# Minibinder variants against a protein-glutamate methylesterase

The target is protein-glutamate methylesterase from unclassified Candidatus Epulonipiscium.

Target sequence: MIDKSGDKFKYIVVIGVSTGGPQALRELFSTLPKDLPLTYVVAQHMPEGYTASMAQRLDGISALTIKEPLDGAILRQGEVYISPGGHQCQITNPILPTLKITTQAYYKGYRPSVNLLFSSLAKLNLNSIGIVLTGMGRDGLDGVRDLKQTNKSTIIIQDINSSVVFGMPKAIYEAKLYDYVIGIKEMSNLIKKLVR

Starting binder: MSEEKKLDIQIQDLVLSAAVAAKDLLDDPDKPVIVELKKNEDGSYTAKGYYEDDPNSSIILRLKGDKIELVEIKKNE

In silico complex, binder last:
């Protein structure tokens, strides 16, 4: 996949995370290089008003460009888009992947939803990496199921030893919908291996 | 990065995670979440997250070294 500026990415990475997420995202993005053929969209369960500052702090410690996007943002290689708290974030347009950011009320106050993000990517039928990190509950399970049905996805879950709460990854583990189970400190090396 | 700057970032991660955990516990998007941060005698930090109007339902996380761990989930029954 080549964005409008000619920058290249082969995979869209979608990441779902909740309790323990700020630390997990910092561990992951502090170690990923900028030259991988990837673009990233993150759904972190987060109270409204906090995601812009979290994105800014992550940007300061990463080789990647990390931002809270506006509606209509075009996905670009080496960029990470943190779904705004209080909003849903979905990926549209299989030719020029674009973010759609709305106030769609799926769960009151649980915007962004991991399921909505992951399922939106599955509908595009593009090469995908789905990552589910630490969190309470089961958000992401249906989205992961949709991604697996495309036969174009790789699913990675955070292991129990590195998770603050092994809930969201546990739901995927029990459903047997994962390809890899790995600790947060080893995850960037796995991603490099998968896409280089 | 200095040890003080690294610790500040870790404490911010702890506080945000406690707020997220409290929201997940009670599933009430419109209510304020309170996070109480405490430095313990052993140098660790704990953060207790809860809704302002239901302080008996809470989640406690702990930062010890550079690891955040779940200490307690308490739900009012």
């Amino acid at each position: 996949m080549i964005d409008k500026s000619g920058d290249k990415f082969k995979y869209i990475v979608v990441i779902g995370v909740s309790t323990g997420g700020p630390q997990a995202l910092r561990e992951l993005f502090s170690t990923l290089p900028k030259d991988l053929p990837l673009t990233y969209v993150v759904a972190q369960h987060m109270p409204e008003g906090y995601t812009a500052s979290m994105a800014q702090r992550l940007d300061g410690i990463s080789a990647l460009t990390i931002k809270e996007p506006l509606d209509g943002a075009i996905l670009r290689q080496g960029e990470v888009y943190i779904s705004p708290g209080g909003h849903q974030c979905q990926i549209t347009n299989p030719i020029l992947p674009t973010l759609k950011i709305t106030t769609q009320a799926y769960y009151k106050g649980y915007r962004p939803s991991v399921n909505l993000l992951f399922s939106s990517l599955a509908k595009l039928n593009l090469n995908s990496i789905g990552i589910v990190l630490t969190g309470m509950g089961r958000d992401g399970l249906d989205g992961v199921r949709d991604l697996k049905q495309t036969n174009k996805s790789t699913i990675i879950i955070q292991d129990i030893n590195s998770s603050v709460v092994f809930g969201m990854p546990k739901a995927i583990y029990e459903a047997k919908l994962y390809d890899y189970v790995i600790g947060i400190k080893e995850m960037s090396n796995l991603i490099k291996k998968l896409v280089r | 990065m200095s040890e003080e700057k690294k610790l500040d970032i870790q404490i911010q991660d702890l506080v945000l995670s406690a707020a997220v955990a409290a929201k997940d516990l009670l599933d009430d998007p419109d209510k304020p979440v309170i996070v109480e941060l405490k430095k313990n005698e052993d140098g660790s930090y704990t953060a207790k997250g809860y809704y302002e109007d239901d302080p008996n339902s809470s989640i406690i996380l702990r930062l010890k070294g550079d690891k955040i761990e779940l200490v307690e989930i308490k739900k009012n029954e």

All structures and effects described here are model predictions, untested by experiment.

## 1. Position 67

Alanine in place of Lys67 leaves predicted affinity about the same. On binder strand 4, lysine only grazes target Gln23 and Asn161, and alanine still grazes Gln23. Binder Ile9, Gln12 and Leu16 lose some packing at no evident cost. The starting design remains the template, the best design so far and the basis for further edits.

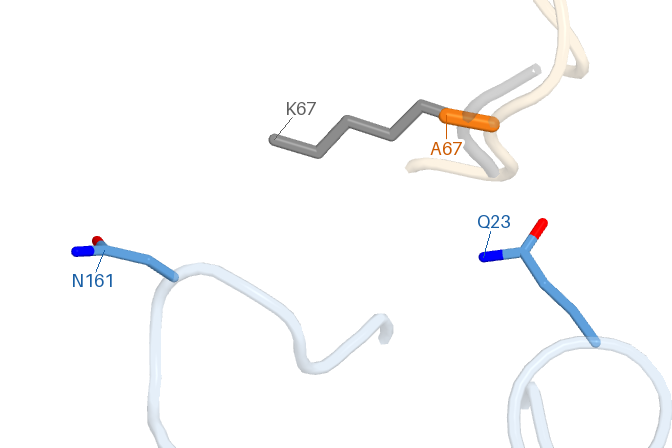
Alanine (orange) in place of Lys67 (gray), with target Gln23 and Asn161 (blue). Dashes in these pictures mark polar contacts in a single prediction; the discussion ignores those that don't recur across predictions.

## 2. Position 13

With arginine in place of Asp13, the modelled interaction gets weaker. The aspartate on helix 1 packs against target Pro22 and Gln23 and forms a salt bridge with Arg26. Arginine makes no lasting contact and the binder sits differently, plausibly because like charges repel.

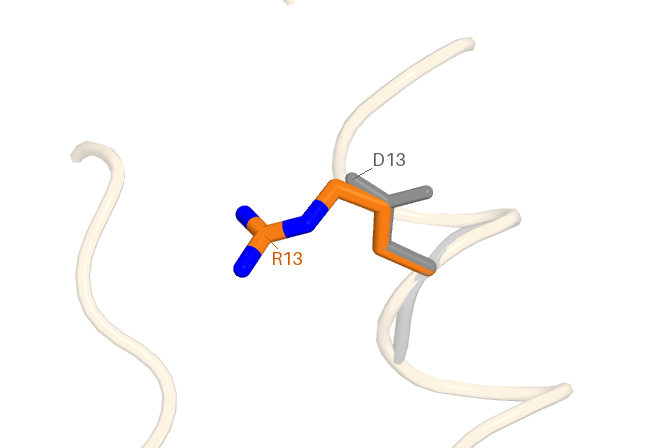
Arginine in place of Asp13, with the old binder overlaid on the new pose.

## 3. Positions 13 and 70

Threonine in place of Asp13 and lysine in place of Leu70 have a strongly negative predicted effect. The binder cannot be placed reliably. It loses the acid that pairs with target Arg26 and gains a charge on strand 4, where leucine brushes target Val164 and Val165; either could be responsible.

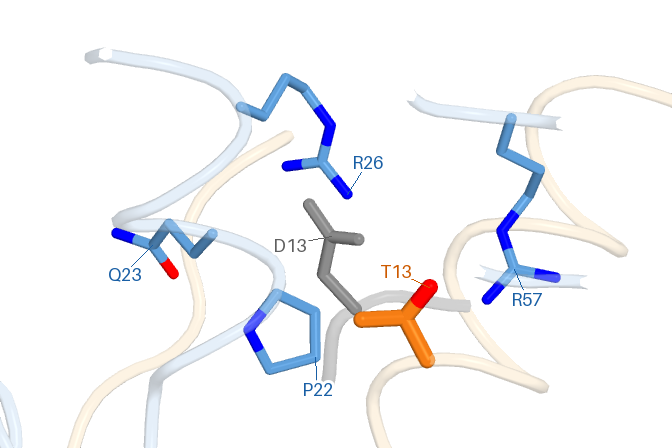
Threonine in place of Asp13, with target Pro22, Gln23, Arg26 and Arg57.

## 4. Positions 24 and 77

With leucine in place of Asp24 and asparagine in place of Glu77, predicted affinity falls. On helix 1, aspartate hydrogen-bonds to target Ser18 and Thr19 and rests against Met136. Leucine lies against target His45 and Tyr110 instead, and binder Gln12 and Val20 lose contacts. Since position 77 has no stable contact either way, the lost hydrogen bonds are the likelier cause.

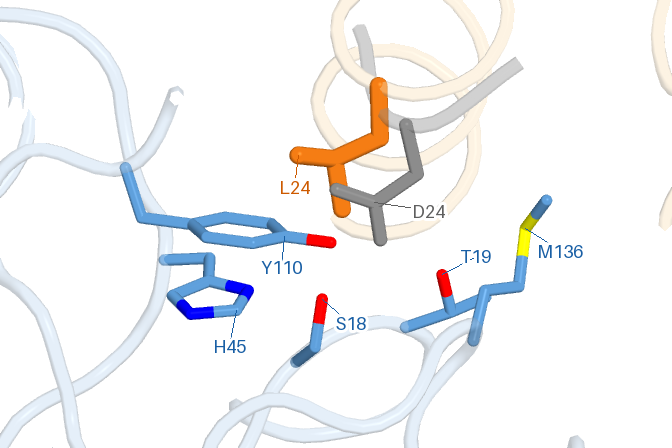
Leucine in place of Asp24, with target Ser18, Thr19, His45, Tyr110 and Met136.

## 5. Positions 27 and 59

The variant with valine in place of both Asp27 and Ile59 is superior by the score. In the binder loop, Asp27 only skims target Lys108 and Tyr110, whereas Val27 packs against Gly109 and Tyr110. A nonpolar side chain may suit that aromatic ring, though neither edit is tested alone. On strand 3, Val59 gives up contact with target Met136, and binder Asp66 loses its backbone hydrogen bond to target Gln23. Both edits enter the template.

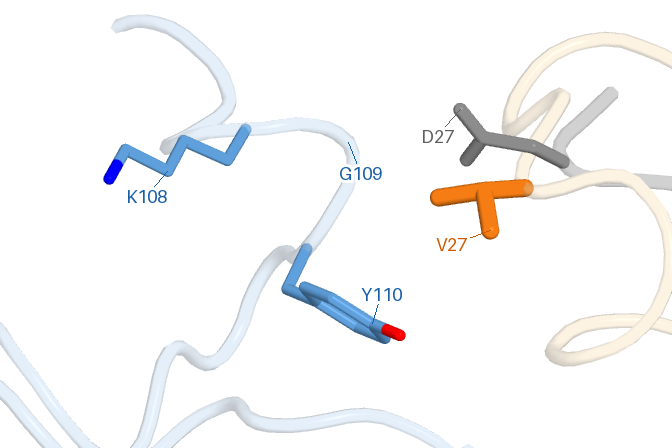
Valine in place of Asp27, with target Lys108, Gly109 and Tyr110.

## 6. Positions 9 and 13

Tyrosine in place of both Ile9 and Asp13 weakens the modelled interaction. Both helix 1 rings lean on target Arg57, and Tyr13 still meets target Pro22, but the salt bridge is gone. Binder Ser17 loses its hydrogen bond, Ile68 loses packing, and Lys67 approaches the like charge of target Lys185. The aromatic contacts apparently cannot compensate.

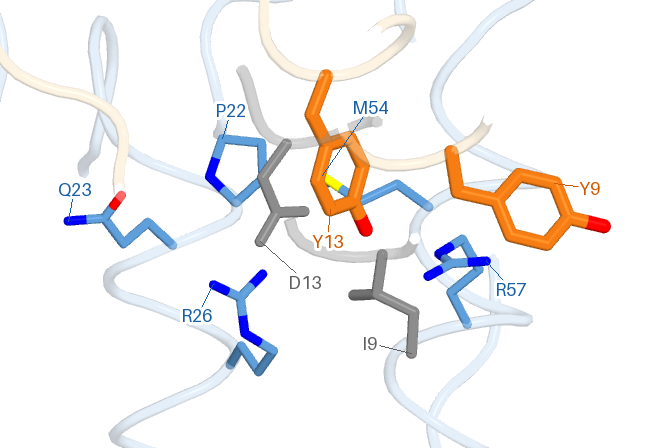
Tyrosines in place of Ile9 and Asp13, with target Pro22, Arg26 and Arg57.

## 7. Position 30

Methionine in place of Asp30 has an essentially neutral predicted effect and is not kept. This loop aspartate has only a glancing contact with target Tyr106, and methionine finds no steady partner, suggesting that the position contributes little.

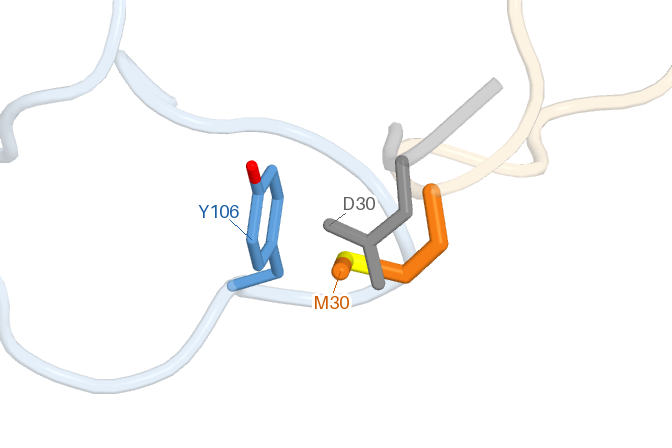
Methionine in place of Asp30, with target Tyr106.

## 8. Position 13

With glutamate in place of Asp13, predicted affinity rises. Glutamate retains the salt bridge to target Arg26 and the contact with Pro22, while adding packing against Gln23 and Arg26. Its extra methylene probably gives the same charge a better reach. The backbone hydrogen bond to target Gln23 shifts from binder Ile68 to Asp66. Glu13 joins the template.

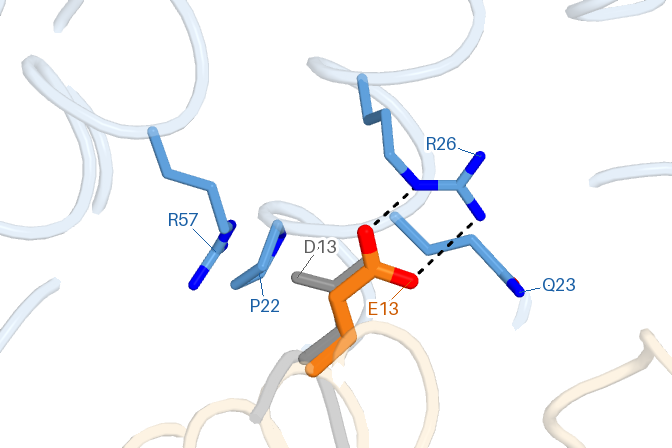
Glutamate in place of Asp13, with target Pro22, Gln23, Arg26 and Arg57.

## 9. Position 13

Histidine in place of Glu13 is far inferior by the score. It still touches target Pro22 and hydrogen-bonds to Arg57, but this mostly neutral ring forms no salt bridge with Arg26. Binder Leu16, Ser17 and Val20 also lose contacts, suggesting that the acid helps seat helix 1.

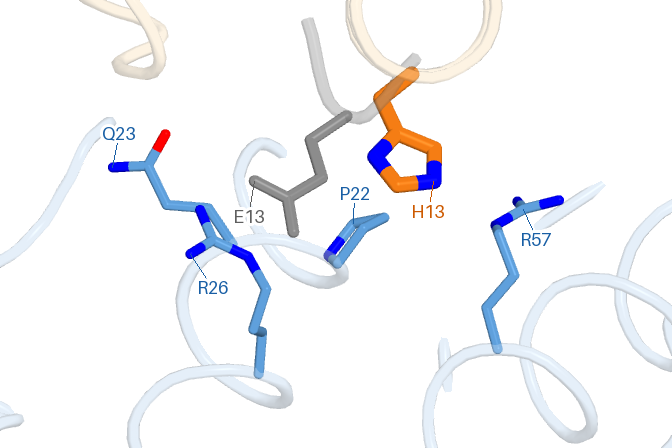
Histidine in place of Glu13, with target Pro22, Gln23, Arg26 and Arg57.

## 10. Positions 27 and 33

Leucine in place of Val27 and isoleucine in place of Val33 make the modelled interaction stronger. Leu27 packs against target Tyr110 without valine's Gly109 contact, while Ile33 on strand 1 just reaches target Pro47. Larger nonpolar side chains may fit more snugly, but the contacts do not clearly explain the gain or single out either edit. The template takes both.

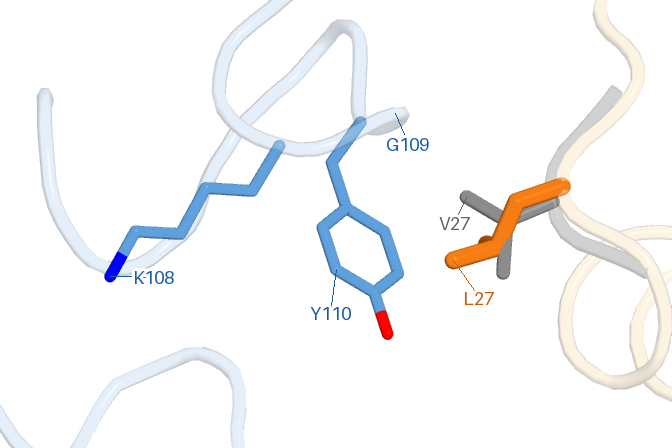
Leucine in place of Val27, with target Lys108, Gly109 and Tyr110.

## 11. Positions 13 and 23

With lysine in place of Glu13 and tyrosine in place of Lys23, predicted affinity falls sharply. No dependable binding arrangement emerges. Lys13 would face the positive charge of target Arg26, a likely penalty, although disturbing the helix 1 contact between Lys23 and target Pro47 may also matter.

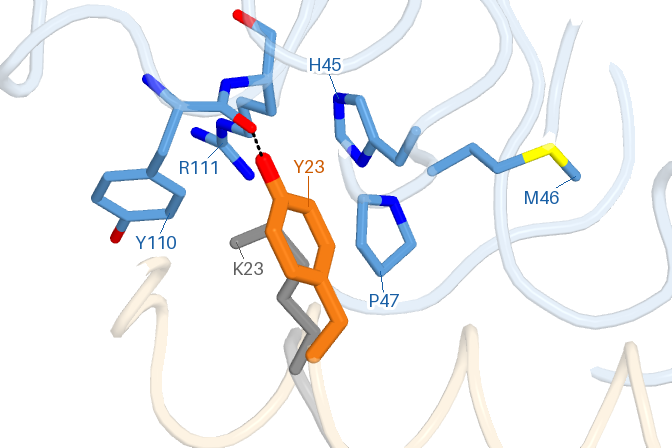
Tyrosine in place of Lys23, with target His45, Met46, Pro47, Tyr110 and Arg111.

## 12. Position 13

The predicted effect of proline in place of Glu13 is strongly negative, and the binder's placement becomes uncertain. Proline has neither a charge for target Arg26 nor a backbone amide hydrogen, so it may both remove the salt bridge and distort helix 1.

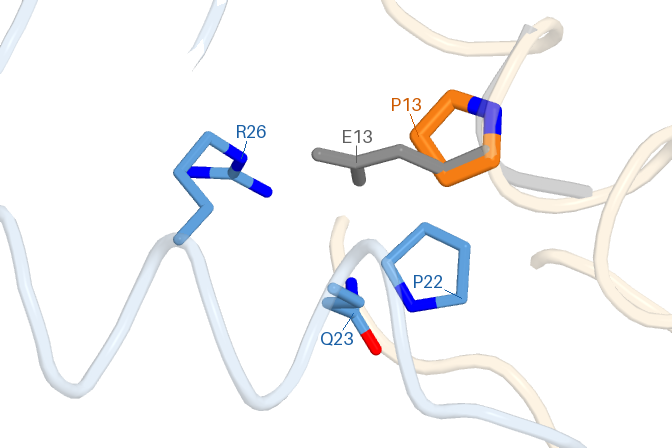
Proline in place of Glu13, overlaid on the template's pose, with target Pro22, Gln23 and Arg26.

## 13. Positions 4 and 13

Lysine in place of both Glu4 and Glu13 makes the modelled interaction much weaker. The complex is too uncertain to read contacts from. Glu4, early in helix 1, has no regular target partner in the template, so charge reversal opposite target Arg26 is the more plausible cause.

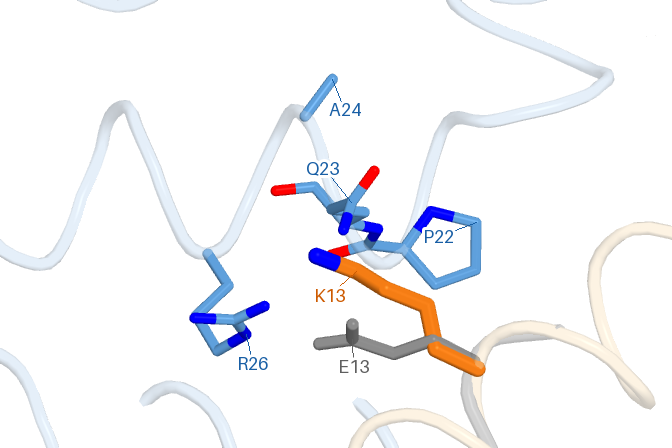
Lysine in place of Glu13, overlaid on the template's pose, with target Pro22, Gln23, Ala24 and Arg26.

## 14. Positions 27 and 68

Glycine in place of Leu27 and leucine in place of Ile68 give a variant that is inferior by the score. Glycine loses the packing against target Tyr110 and may loosen the loop. On strand 4, Leu68 meets target Gln23 and Val164 as isoleucine does. This points toward position 27, without excluding a poorer fit at 68.

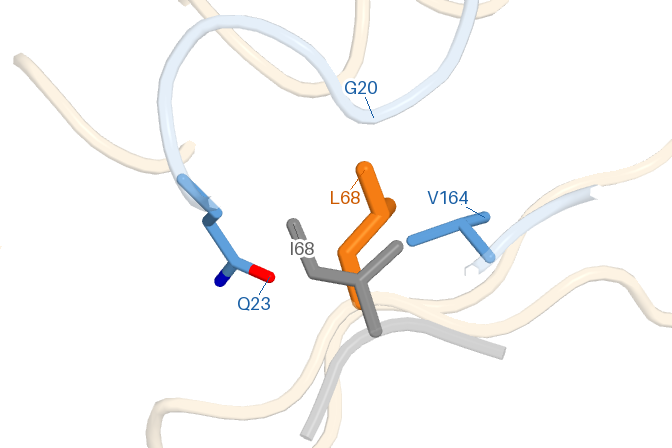
Leucine in place of Ile68, with target Gly20, Gln23 and Val164.

## 15. Positions 27 and 70

With arginine in place of Leu27 and phenylalanine in place of Leu70, predicted affinity falls steeply. Arg27 packs against target Gly109 as well as Tyr110, and Phe70 against target Met136 as well as Val165, so the contacts do not explain the drop. Positive charge near target Lys108 or excess bulk at binder position 70 might contribute.

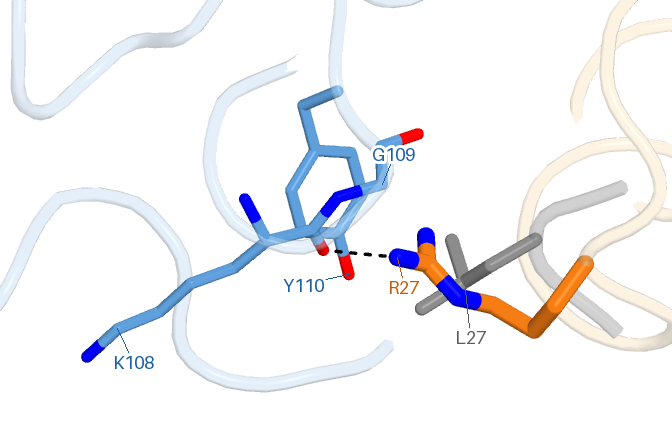
Arginine in place of Leu27, with target Lys108, Gly109 and Tyr110.

## 16. Positions 13 and 68

Methionine in place of Glu13 and lysine in place of Ile68 have a large negative predicted effect. The variant has no trustworthy docked position. Methionine cannot form the salt bridge to target Arg26, and lysine introduces charge where isoleucine covers target Gln23 and Val164. Either or both could account for the loss.

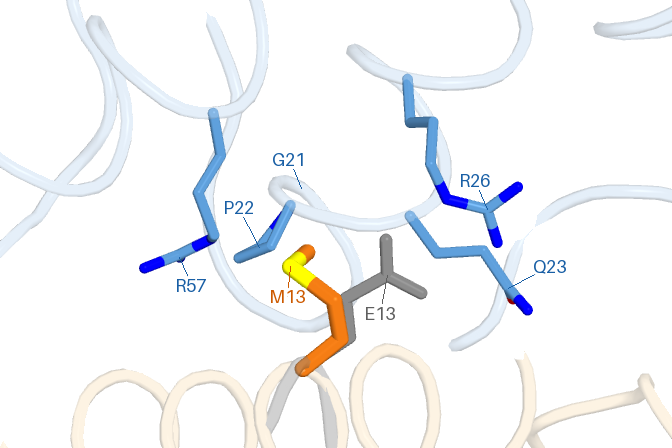
Methionine in place of Glu13, overlaid on the template's pose, with target Pro22, Gln23 and Arg26.

## What the predictions favor

Variant 10 is the best overall and far superior to the start by the score. It carries Glu13, Leu27, Ile33 and Val59, and its interface is predicted with confidence.

Final binder: MSEEKKLDIQIQELVLSAAVAAKDLLLDPDKPIIVELKKNEDGSYTAKGYYEDDPNSSVILRLKGDKIELVEIKKNE

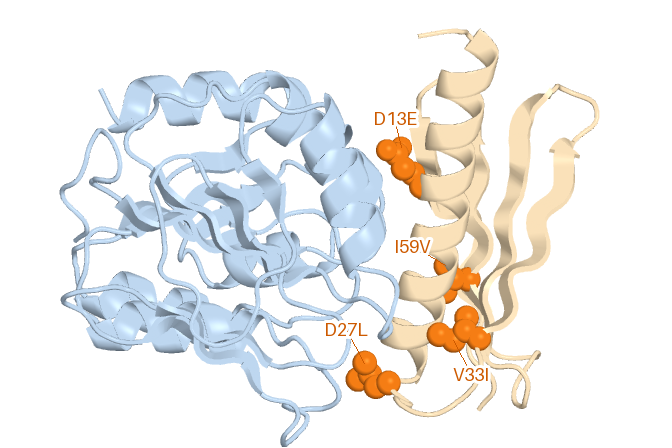
The final complex, with the target pale blue, the binder pale orange and side chains that differ from the start as orange spheres.

The predictions favor an acid at binder position 13 to pair with target Arg26, preferably glutamate. They also favor aspartate at 24, which finally hydrogen-bonds to target Ser18 and His45, and an aliphatic residue such as leucine at 27 against target Tyr110, though both preferences rest on paired edits.

Helix 1 carries much of the remaining modelled interface: Leu16 against target Pro22 and Tyr50, Val20 against target Ser18, His45 and Met46, Ala21 against target Thr19, and Ser17 hydrogen-bonded to the backbone of target Gly20. These positions are not varied here. On strand 4, aliphatic Ile68 and Leu70 cover target Val164 and Val165.

The predictions argue against losing or reversing the charge at binder position 13, or putting proline there. Less certainly, they disfavor leucine at 24, glycine or arginine at 27, lysine at 68 or 70, and phenylalanine at 70.